The starting design is an antibody Fv set against a YqcC-like domain-containing protein from Gammaproteobacteria, with loops from both variable domains lying across a mostly helical surface.

Target sequence: MMHQQVAVLLSQIEIELKNLQLWSVVPPSAEALASQAPFCCDTMPLEHWLQFIFIPRMGALVEGRLPLPVSIAVCPIAEEAFAPVTEEKLKLINRIADLDQLLSGKRIQQSARC

Starting design: VH: QVQLLESGAELARPGASVKLSCKASGYTFLFVIYQWVRQRPGQGLEWIGAIFSDNGFTRYSQKFKGKATLTADTSSSTASMQLSSLASEDSAVYYCARIYNFLQYWGQGTSVTVSS VL: DIQMTQSPSSLSASLGGKVTITCKANQDIEGYLAWYQHKPGKGPRLLIYYALLRPSGISSRFSGSGSGRDYSFSISNLEPEDAATYYCLQIYSDSRTFGGGTKLEIK

The predicted pose of the binder on its target:
Amino acid sequence: MMHQQVAVLLSQIEIELKNLQLWSVVPPSAEALASQAPFCCDTMPLEHWLQFIFIPRMGALVEGRLPLPVSIAVCPIAEEAFAPVTEEKLKLINRIADLDQLLSGKRIQQSARC
Amino acid sequence: QVQLLESGAELARPGASVKLSCKASGYTFLFVIYQWVRQRPGQGLEWIGAIFSDNGFTRYSQKFKGKATLTADTSSSTASMQLSSLASEDSAVYYCARIYNFLQYWGQGTSVTVSS
Amino acid sequence: DIQMTQSPSSLSASLGGKVTITCKANQDIEGYLAWYQHKPGKGPRLLIYYALLRPSGISSRFSGSGSGRDYSFSISNLEPEDAATYYCLQIYSDSRTFGGGTKLEIK
Repeated sequence: MMHQQVAVLLSQIEIELKNLQLWSVVPPSAEALASQAPFCCDTMPLEHWLQFIFIPRMGALVEGRLPLPVSIAVCPIAEEAFAPVTEEKLKLINRIADLDQLLSGKRIQQSARC
Repeated sequence: QVQLLESGAELARPGASVKLSCKASGYTFLFVIYQWVRQRPGQGLEWIGAIFSDNGFTRYSQKFKGKATLTADTSSSTASMQLSSLASEDSAVYYCARIYNFLQYWGQGTSVTVSS
Repeated sequence: DIQMTQSPSSLSASLGGKVTITCKANQDIEGYLAWYQHKPGKGPRLLIYYALLRPSGISSRFSGSGSGRDYSFSISNLEPEDAATYYCLQIYSDSRTFGGGTKLEIK
């Protein structure tokens, strides 16, 4: 069941963001959330986009049993944003890559798997 | 820190309409879903419907199509349900929930009494 | 609508024990099932979604299992606050439906 697998991966990404102390208690402004730039790159770091836009949006699709995206490649963007990809960051990168693979059937990952 | 405040008890006559509201306090998050459930006296739970606050998309129980109308206003973090053509069978406690990131925060319930 | 047959309708159990509640759908619902707790005067509480998953903050004493048409929900190491009515909810179709409920009493 794809929606269940996505729910598990979203939870794991949240856990890894928290373990890296990248999970914020201060949410972005409404203006920052309204960015039209890819990944809101003009208004927030990637970890905030993950926490406040990507995960909640995917969660709403899962909760509503709505079609999930079939063409995503978040892992390459994450590898760039979290460079250098140290050993402690590999768990986060791996879970994002797992999600790319589940949804798009493709895994574009330059960092070593754990 | 999230509090979900439902509107107060309603007394209505048969054939009337009522509008119940459900307001989340604090920060206004994107991609929130509101869902509604009721319990009639001595009965189990009944699922009514849900609304996606950011785009207004709705799902309704077949039983409540034409009875309930869901709306949401993201800027005020408020969801509303209008119940139309009220009958005695609509006397119940109505609950709303705010769903975000697989977490559900439920209201205390709003009593609706339809008396002839 | 998809019919959910929940059993038993009521049950009593001792502190520290374990109970299991079942729901059967009249068609395959592919694991799209949630379990709720409901206490008088309070809103329902989600315990399990997608048949197996616990939301953050839900005790591991609560568990779900099953597939197809047949689903089970268990509470281990029963505590006094577990006295409540428990409901399954199929989330497979647009018109979601609850089971009839199971009233749990703790002796």

Binder residues carry H: for the heavy chain or L: for the light chain, and target residues have no prefix. Numbering is sequential along each chain and follows no antibody scheme. All structures and effects here are computed by modelling, and none is measured.

CDR-H1 runs from the target's Pro27 to the helical stretch containing Phe52, Pro56 and Ala60. CDR-H2 covers the end of that stretch and Leu66 in the following loop, while CDR-H3 reaches Pro56, Glu63 and the N-terminal helix. The light chain meets the N-terminus and Arg65, and L:Arg96 forms a salt bridge with Glu63. Each new design is compared with the incumbent, the best design so far, which is initially this one.

The first design carries H:Phe102Tyr, and it ranks worse. The phenylalanine in CDR-H3 lies against Ala7, Leu10, Gly59 and Val62, a nonpolar patch shared between helices. Tyrosine keeps most of this but loses Leu10, and L:Tyr50 loses His3. The patch probably offers the added hydroxyl neither room nor a partner.

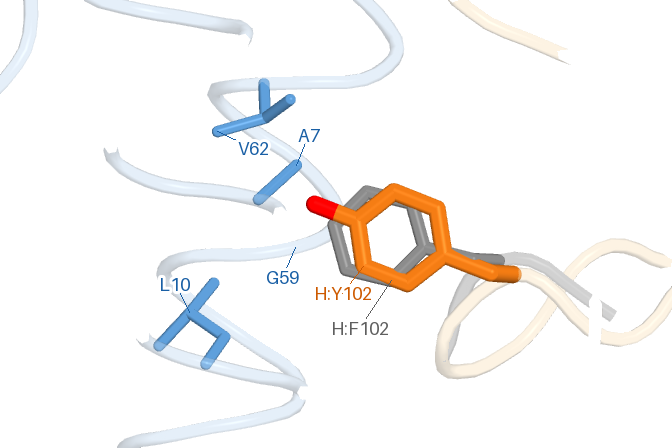
H:Phe102Tyr beside Ala7, Leu10, Gly59 and Val62, with the old side chain gray, the new one orange and target residues blue. In every panel, a dashed line is a polar contact in that particular model; the text counts only contacts that most of the models share.

With H:Ile33Leu, the predicted effect is strongly negative. Isoleucine in CDR-H1 touches Ala60 and Glu63, whereas leucine retains only Glu63. New contacts appear elsewhere, but H:Phe52 loses Gly64 and H:Phe29 loses the target's Phe52. Since these side chains are isomers, shape is the likely issue: branching close to the backbone seems to suit the helix surface.

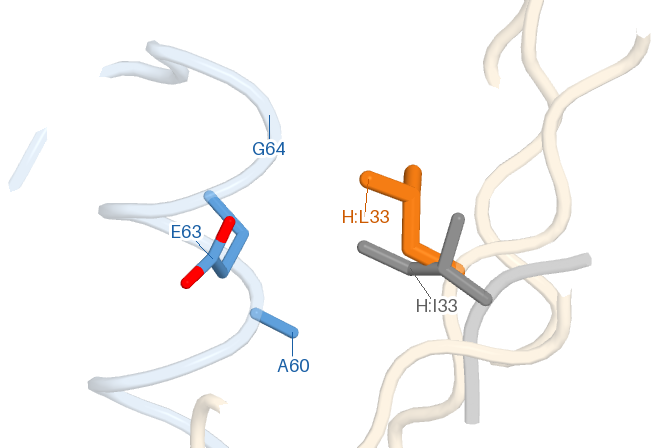
H:Ile33Leu with Ala60, Glu63 and Gly64.

H:Asn101Lys ranks far worse. The asparagine in CDR-H3 only grazes the target, while lysine makes a salt bridge with Glu14 and presses against Ile55 and Pro56. These gains do not explain the result. One possibility is that stripping water from a charged group in this partly nonpolar spot costs more than the bridge returns.

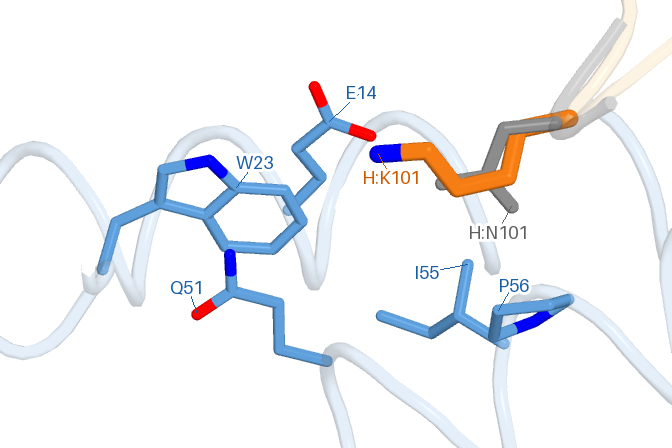
H:Asn101Lys with Glu14, Trp23, Gln51, Ile55 and Pro56.

H:Phe57Asp is predicted to be harmless, ranking about level with the incumbent. The CDR-H2 ring rests on Leu66, but aspartate makes no lasting contact, and the hydrogen bond from H:Arg59 to the Gly64 backbone also disappears. This edge of the interface apparently contributes little. A tie does not displace the incumbent, so phenylalanine stays.

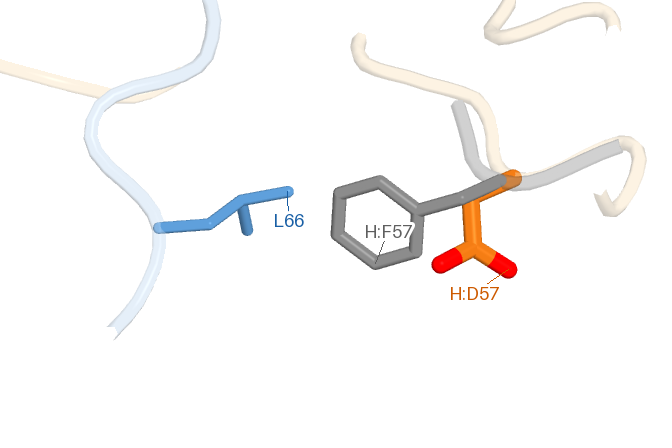
H:Phe57Asp with Leu66.

For L:Tyr92Gly, the predicted effect is neutral. In CDR-L3, tyrosine lies along Arg65 and hydrogen-bonds to it through the binder's backbone. Glycine gives up the side-chain contact but keeps the bond, which suggests that the ring is dispensable. The substitution is not carried forward.

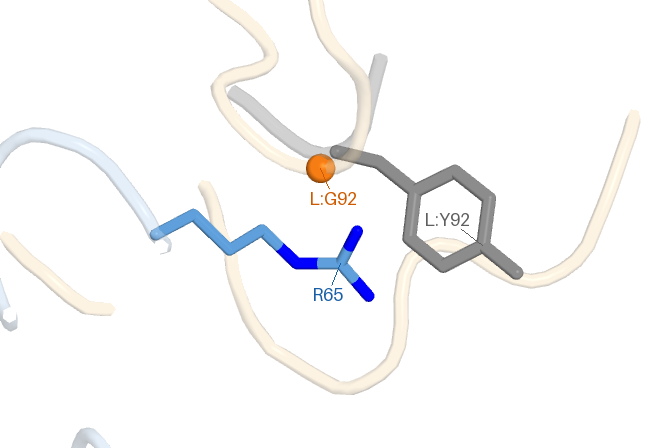
L:Tyr92Gly with Arg65.

The design with H:Ile33Glu ranks far worse. The nonpolar contacts with Ala60 and Glu63 give way to a carboxylate close to that of Glu63, and H:Phe52 again loses Gly64. Repulsion probably adds to the damage, though the leucine result suggests that losing isoleucine's fit is costly even without a charge.

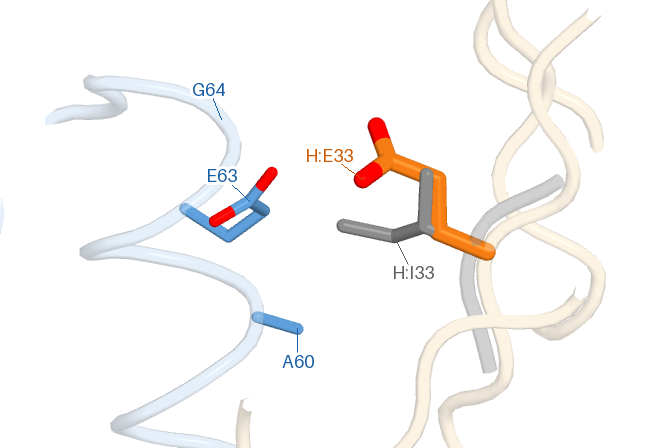
H:Ile33Glu with Ala60, Glu63 and Gly64.

H:Tyr100Phe is predicted to be very harmful. Either ring sits against Pro56 from CDR-H3. Elsewhere, H:Phe29 loses the target's Phe52, while H:Asp54 gains a salt bridge with Arg57 and H:Phe102 reaches Glu63. The hydroxyl appears to matter, perhaps for positioning the loops, but the contacts do not show why.

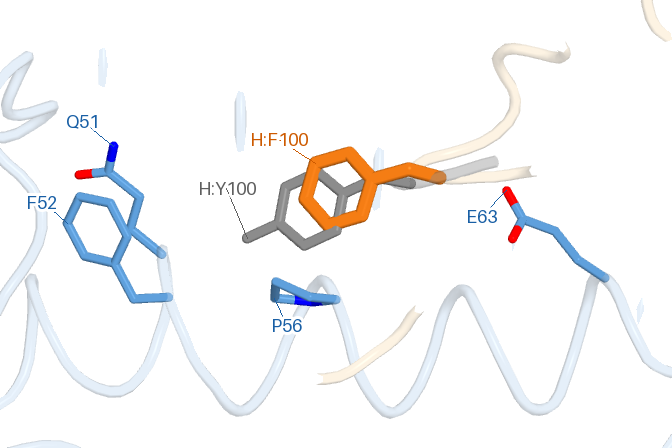
H:Tyr100Phe with Gln51, Phe52, Pro56 and Glu63.

Next comes H:Phe31Leu, which ranks far worse. This CDR-H1 phenylalanine spans Ile53, Pro56 and Arg57. With leucine, the complex cannot be modelled reliably, so there are no new contacts to interpret. The broad ring may be an anchor that a smaller side chain cannot replace.

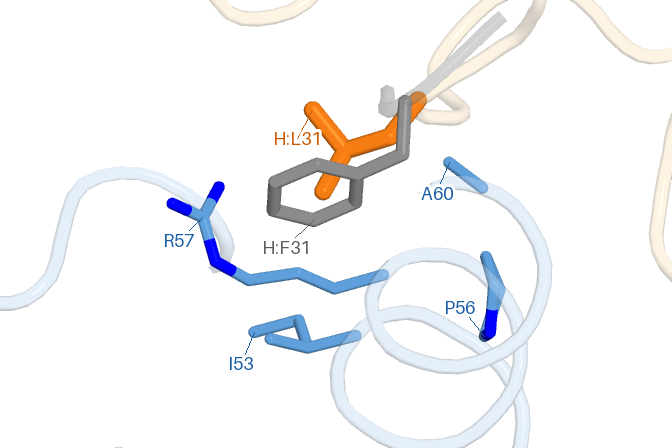
H:Phe31Leu with Ile53, Pro56, Arg57 and Ala60.

The predicted effect of H:Phe52Val is strongly negative. From CDR-H2, the ring covers Ala60, Gly64 and Leu66, while valine merely brushes Leu66. Alanine and glycine leave a shallow surface that a large, flat side chain can cover, and valine is probably too short to reach it.

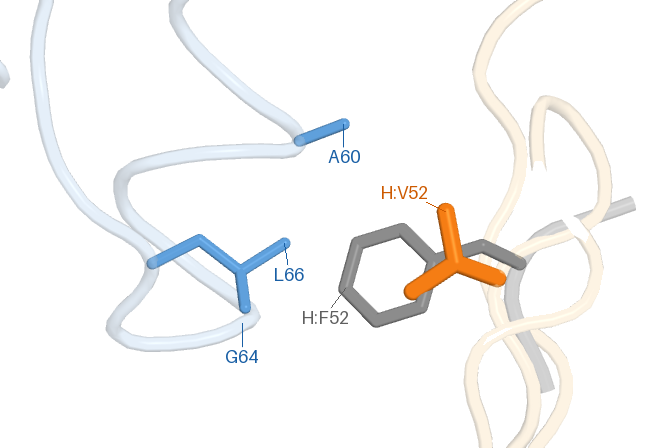
H:Phe52Val with Ala60, Gly64 and Leu66.

L:Glu30Ser ranks worse. Glutamate in CDR-L1 has only glancing contact with Met1 and Arg65, and serine keeps just a trace of the former. In the heavy chain, H:Phe29 loses the target's Phe52 and H:Phe102 gains Glu63. A lost attraction to Arg65 is plausible, but the local contacts are too faint to settle the cause.

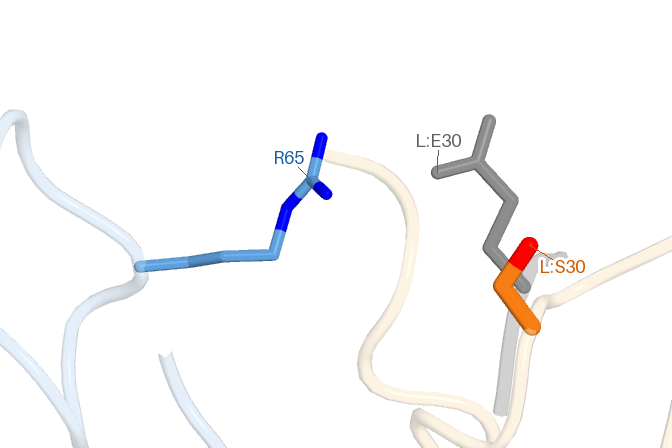
L:Glu30Ser with Arg65.

With L:Ile91Lys, the predicted effect is positive. Isoleucine in CDR-L3 scarcely meets Arg65, whereas lysine forms a salt bridge with Glu63, joining L:Arg96. The gain likely comes from pairing charges at a position that had little interface contact to sacrifice. This design becomes the incumbent, and L:Lys91 is carried forward.

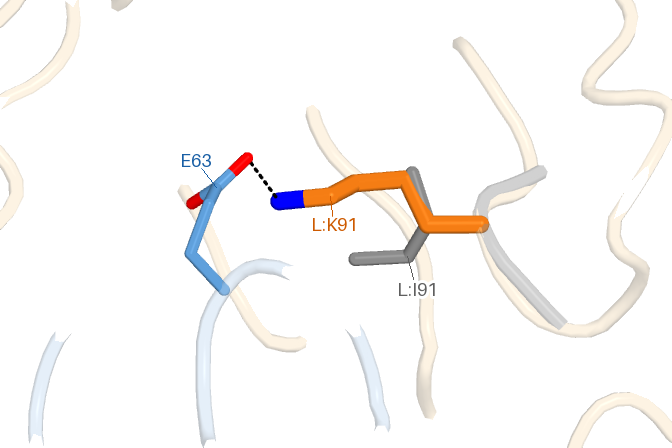
L:Ile91Lys with Glu63.

Against the new incumbent, H:Tyr27Phe ranks about the same and is not kept. The CDR-H1 ring still rests on Pro27, but the hydrogen bond to the Pro28 backbone goes with the hydroxyl. That bond seems to be worth little, perhaps because water can satisfy the backbone equally well.

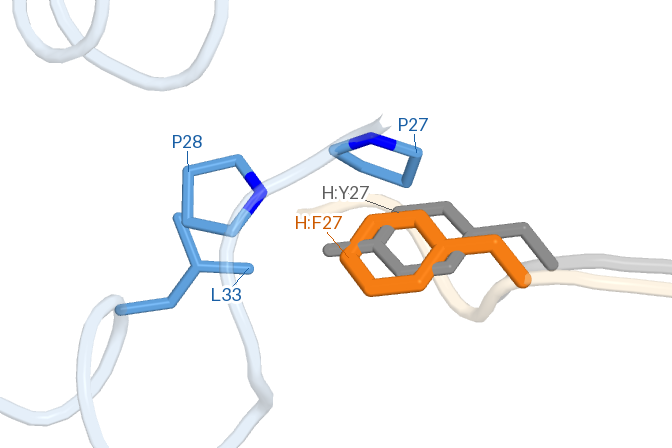
H:Tyr27Phe with Pro27, Pro28 and Leu33.

H:Phe31Leu, now in the presence of L:Lys91, again ranks far worse. This time the contacts can be read: leucine keeps Pro56 and Arg57 but misses Ile53. In addition, H:Leu30 loses Leu33, and H:Asn101 loses a contact it makes with Pro56 in the incumbent. This supports the idea that the full ring helps seat the neighbouring residues.

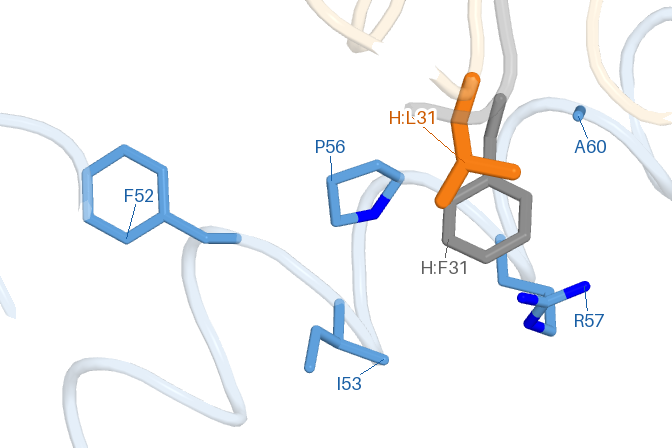
H:Phe31Leu with Phe52, Ile53, Pro56, Arg57 and Ala60.

H:Ile99Arg is predicted to be harmful. Isoleucine in CDR-H3 lies against Glu63, and arginine keeps that contact while adding a salt bridge. The contacts alone do not account for the decline. With L:Lys91 and L:Arg96 already engaging Glu63, another positive charge may crowd and repel them.

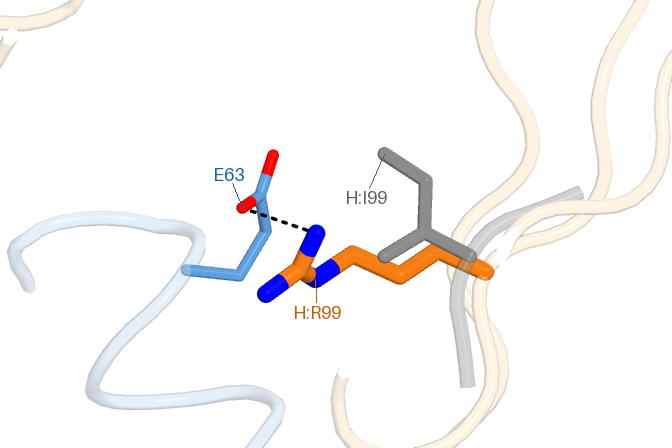
H:Ile99Arg with Glu63.

The design bearing H:Tyr100Lys ranks far worse. Lysine still touches Pro56, and the only loss is the bond from H:Tyr27 to Pro28, which seemed expendable earlier. The contacts again leave the drop unexplained. Taken with the phenylalanine result, it suggests that neither a bare ring nor a flexible chain with a polar tip can stand in for tyrosine.

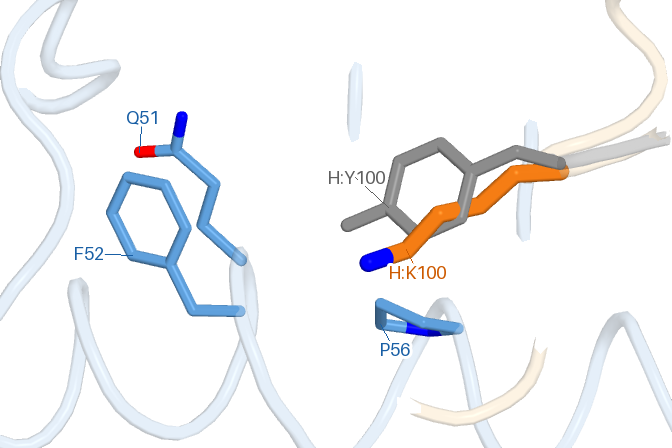
H:Tyr100Lys with Gln51, Phe52 and Pro56.

H:Phe29Leu is predicted to be helpful. In CDR-H1, phenylalanine touches the target's Phe52, while leucine reaches both Phe52 and Pro27. Nearby, H:Tyr27 gains Val26 and gives up its hydrogen bond to Pro28. The smaller side chain probably lets the loop settle more closely against this nonpolar surface. This design becomes the incumbent.

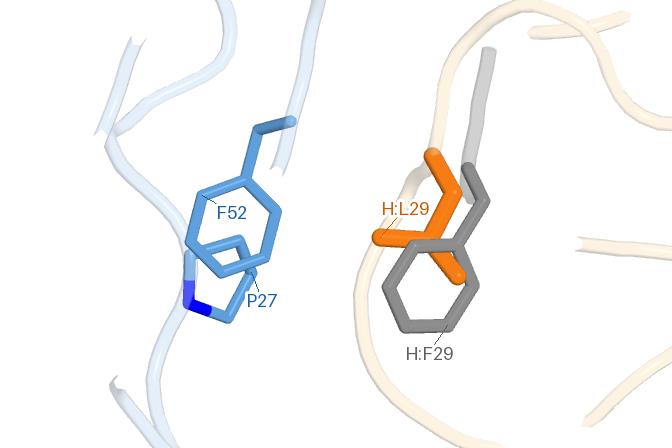
H:Phe29Leu with Pro27 and Phe52.

The best design overall therefore combines L:Ile91Lys and H:Phe29Leu. It ranks far better than the start, and its interface is predicted with confidence.

Final design: VH: QVQLLESGAELARPGASVKLSCKASGYTLLFVIYQWVRQRPGQGLEWIGAIFSDNGFTRYSQKFKGKATLTADTSSSTASMQLSSLASEDSAVYYCARIYNFLQYWGQGTSVTVSS VL: DIQMTQSPSSLSASLGGKVTITCKANQDIEGYLAWYQHKPGKGPRLLIYYALLRPSGISSRFSGSGSGRDYSFSISNLEPEDAATYYCLQKYSDSRTFGGGTKLEIK

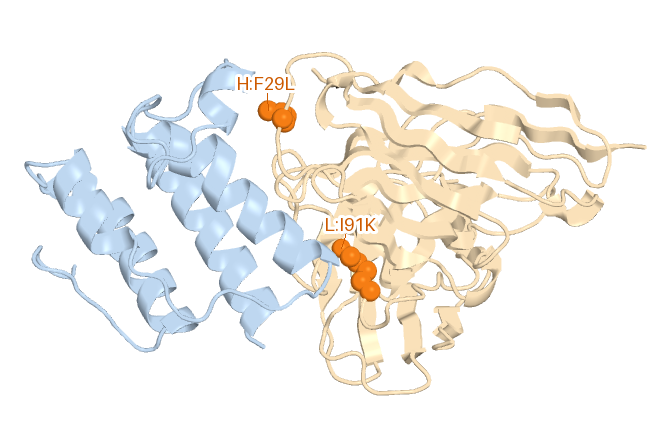
The whole final complex, with the target pale blue, the binder pale orange and the side chains that differ from the start as orange spheres.

For this target, the predictions favor closely fitted, mostly nonpolar side chains along the helical face from Phe52 to Gly64. They favor phenylalanine at H:31 over Ile53, Pro56 and Arg57, at H:52 over Ala60 and Gly64, and at H:102 against Ala7, Leu10 and Val62. Isoleucine is preferred at H:33 and H:99, tyrosine with its hydroxyl at H:100, and leucine at H:29, between Pro27 and Phe52.

Charge is favored in particular places: lysine at L:91 joins L:Arg96 at Glu63, and glutamate is preferred to serine at L:30. The rings at H:57 and L:92 and the hydroxyl at H:27 each appear optional when removed singly. The predictions argue against shrinking the rings at H:31 and H:52, adding a hydroxyl at H:102, placing an acid beside Glu63, or introducing positive charge at H:99, H:100 or H:101, even where it creates a salt bridge.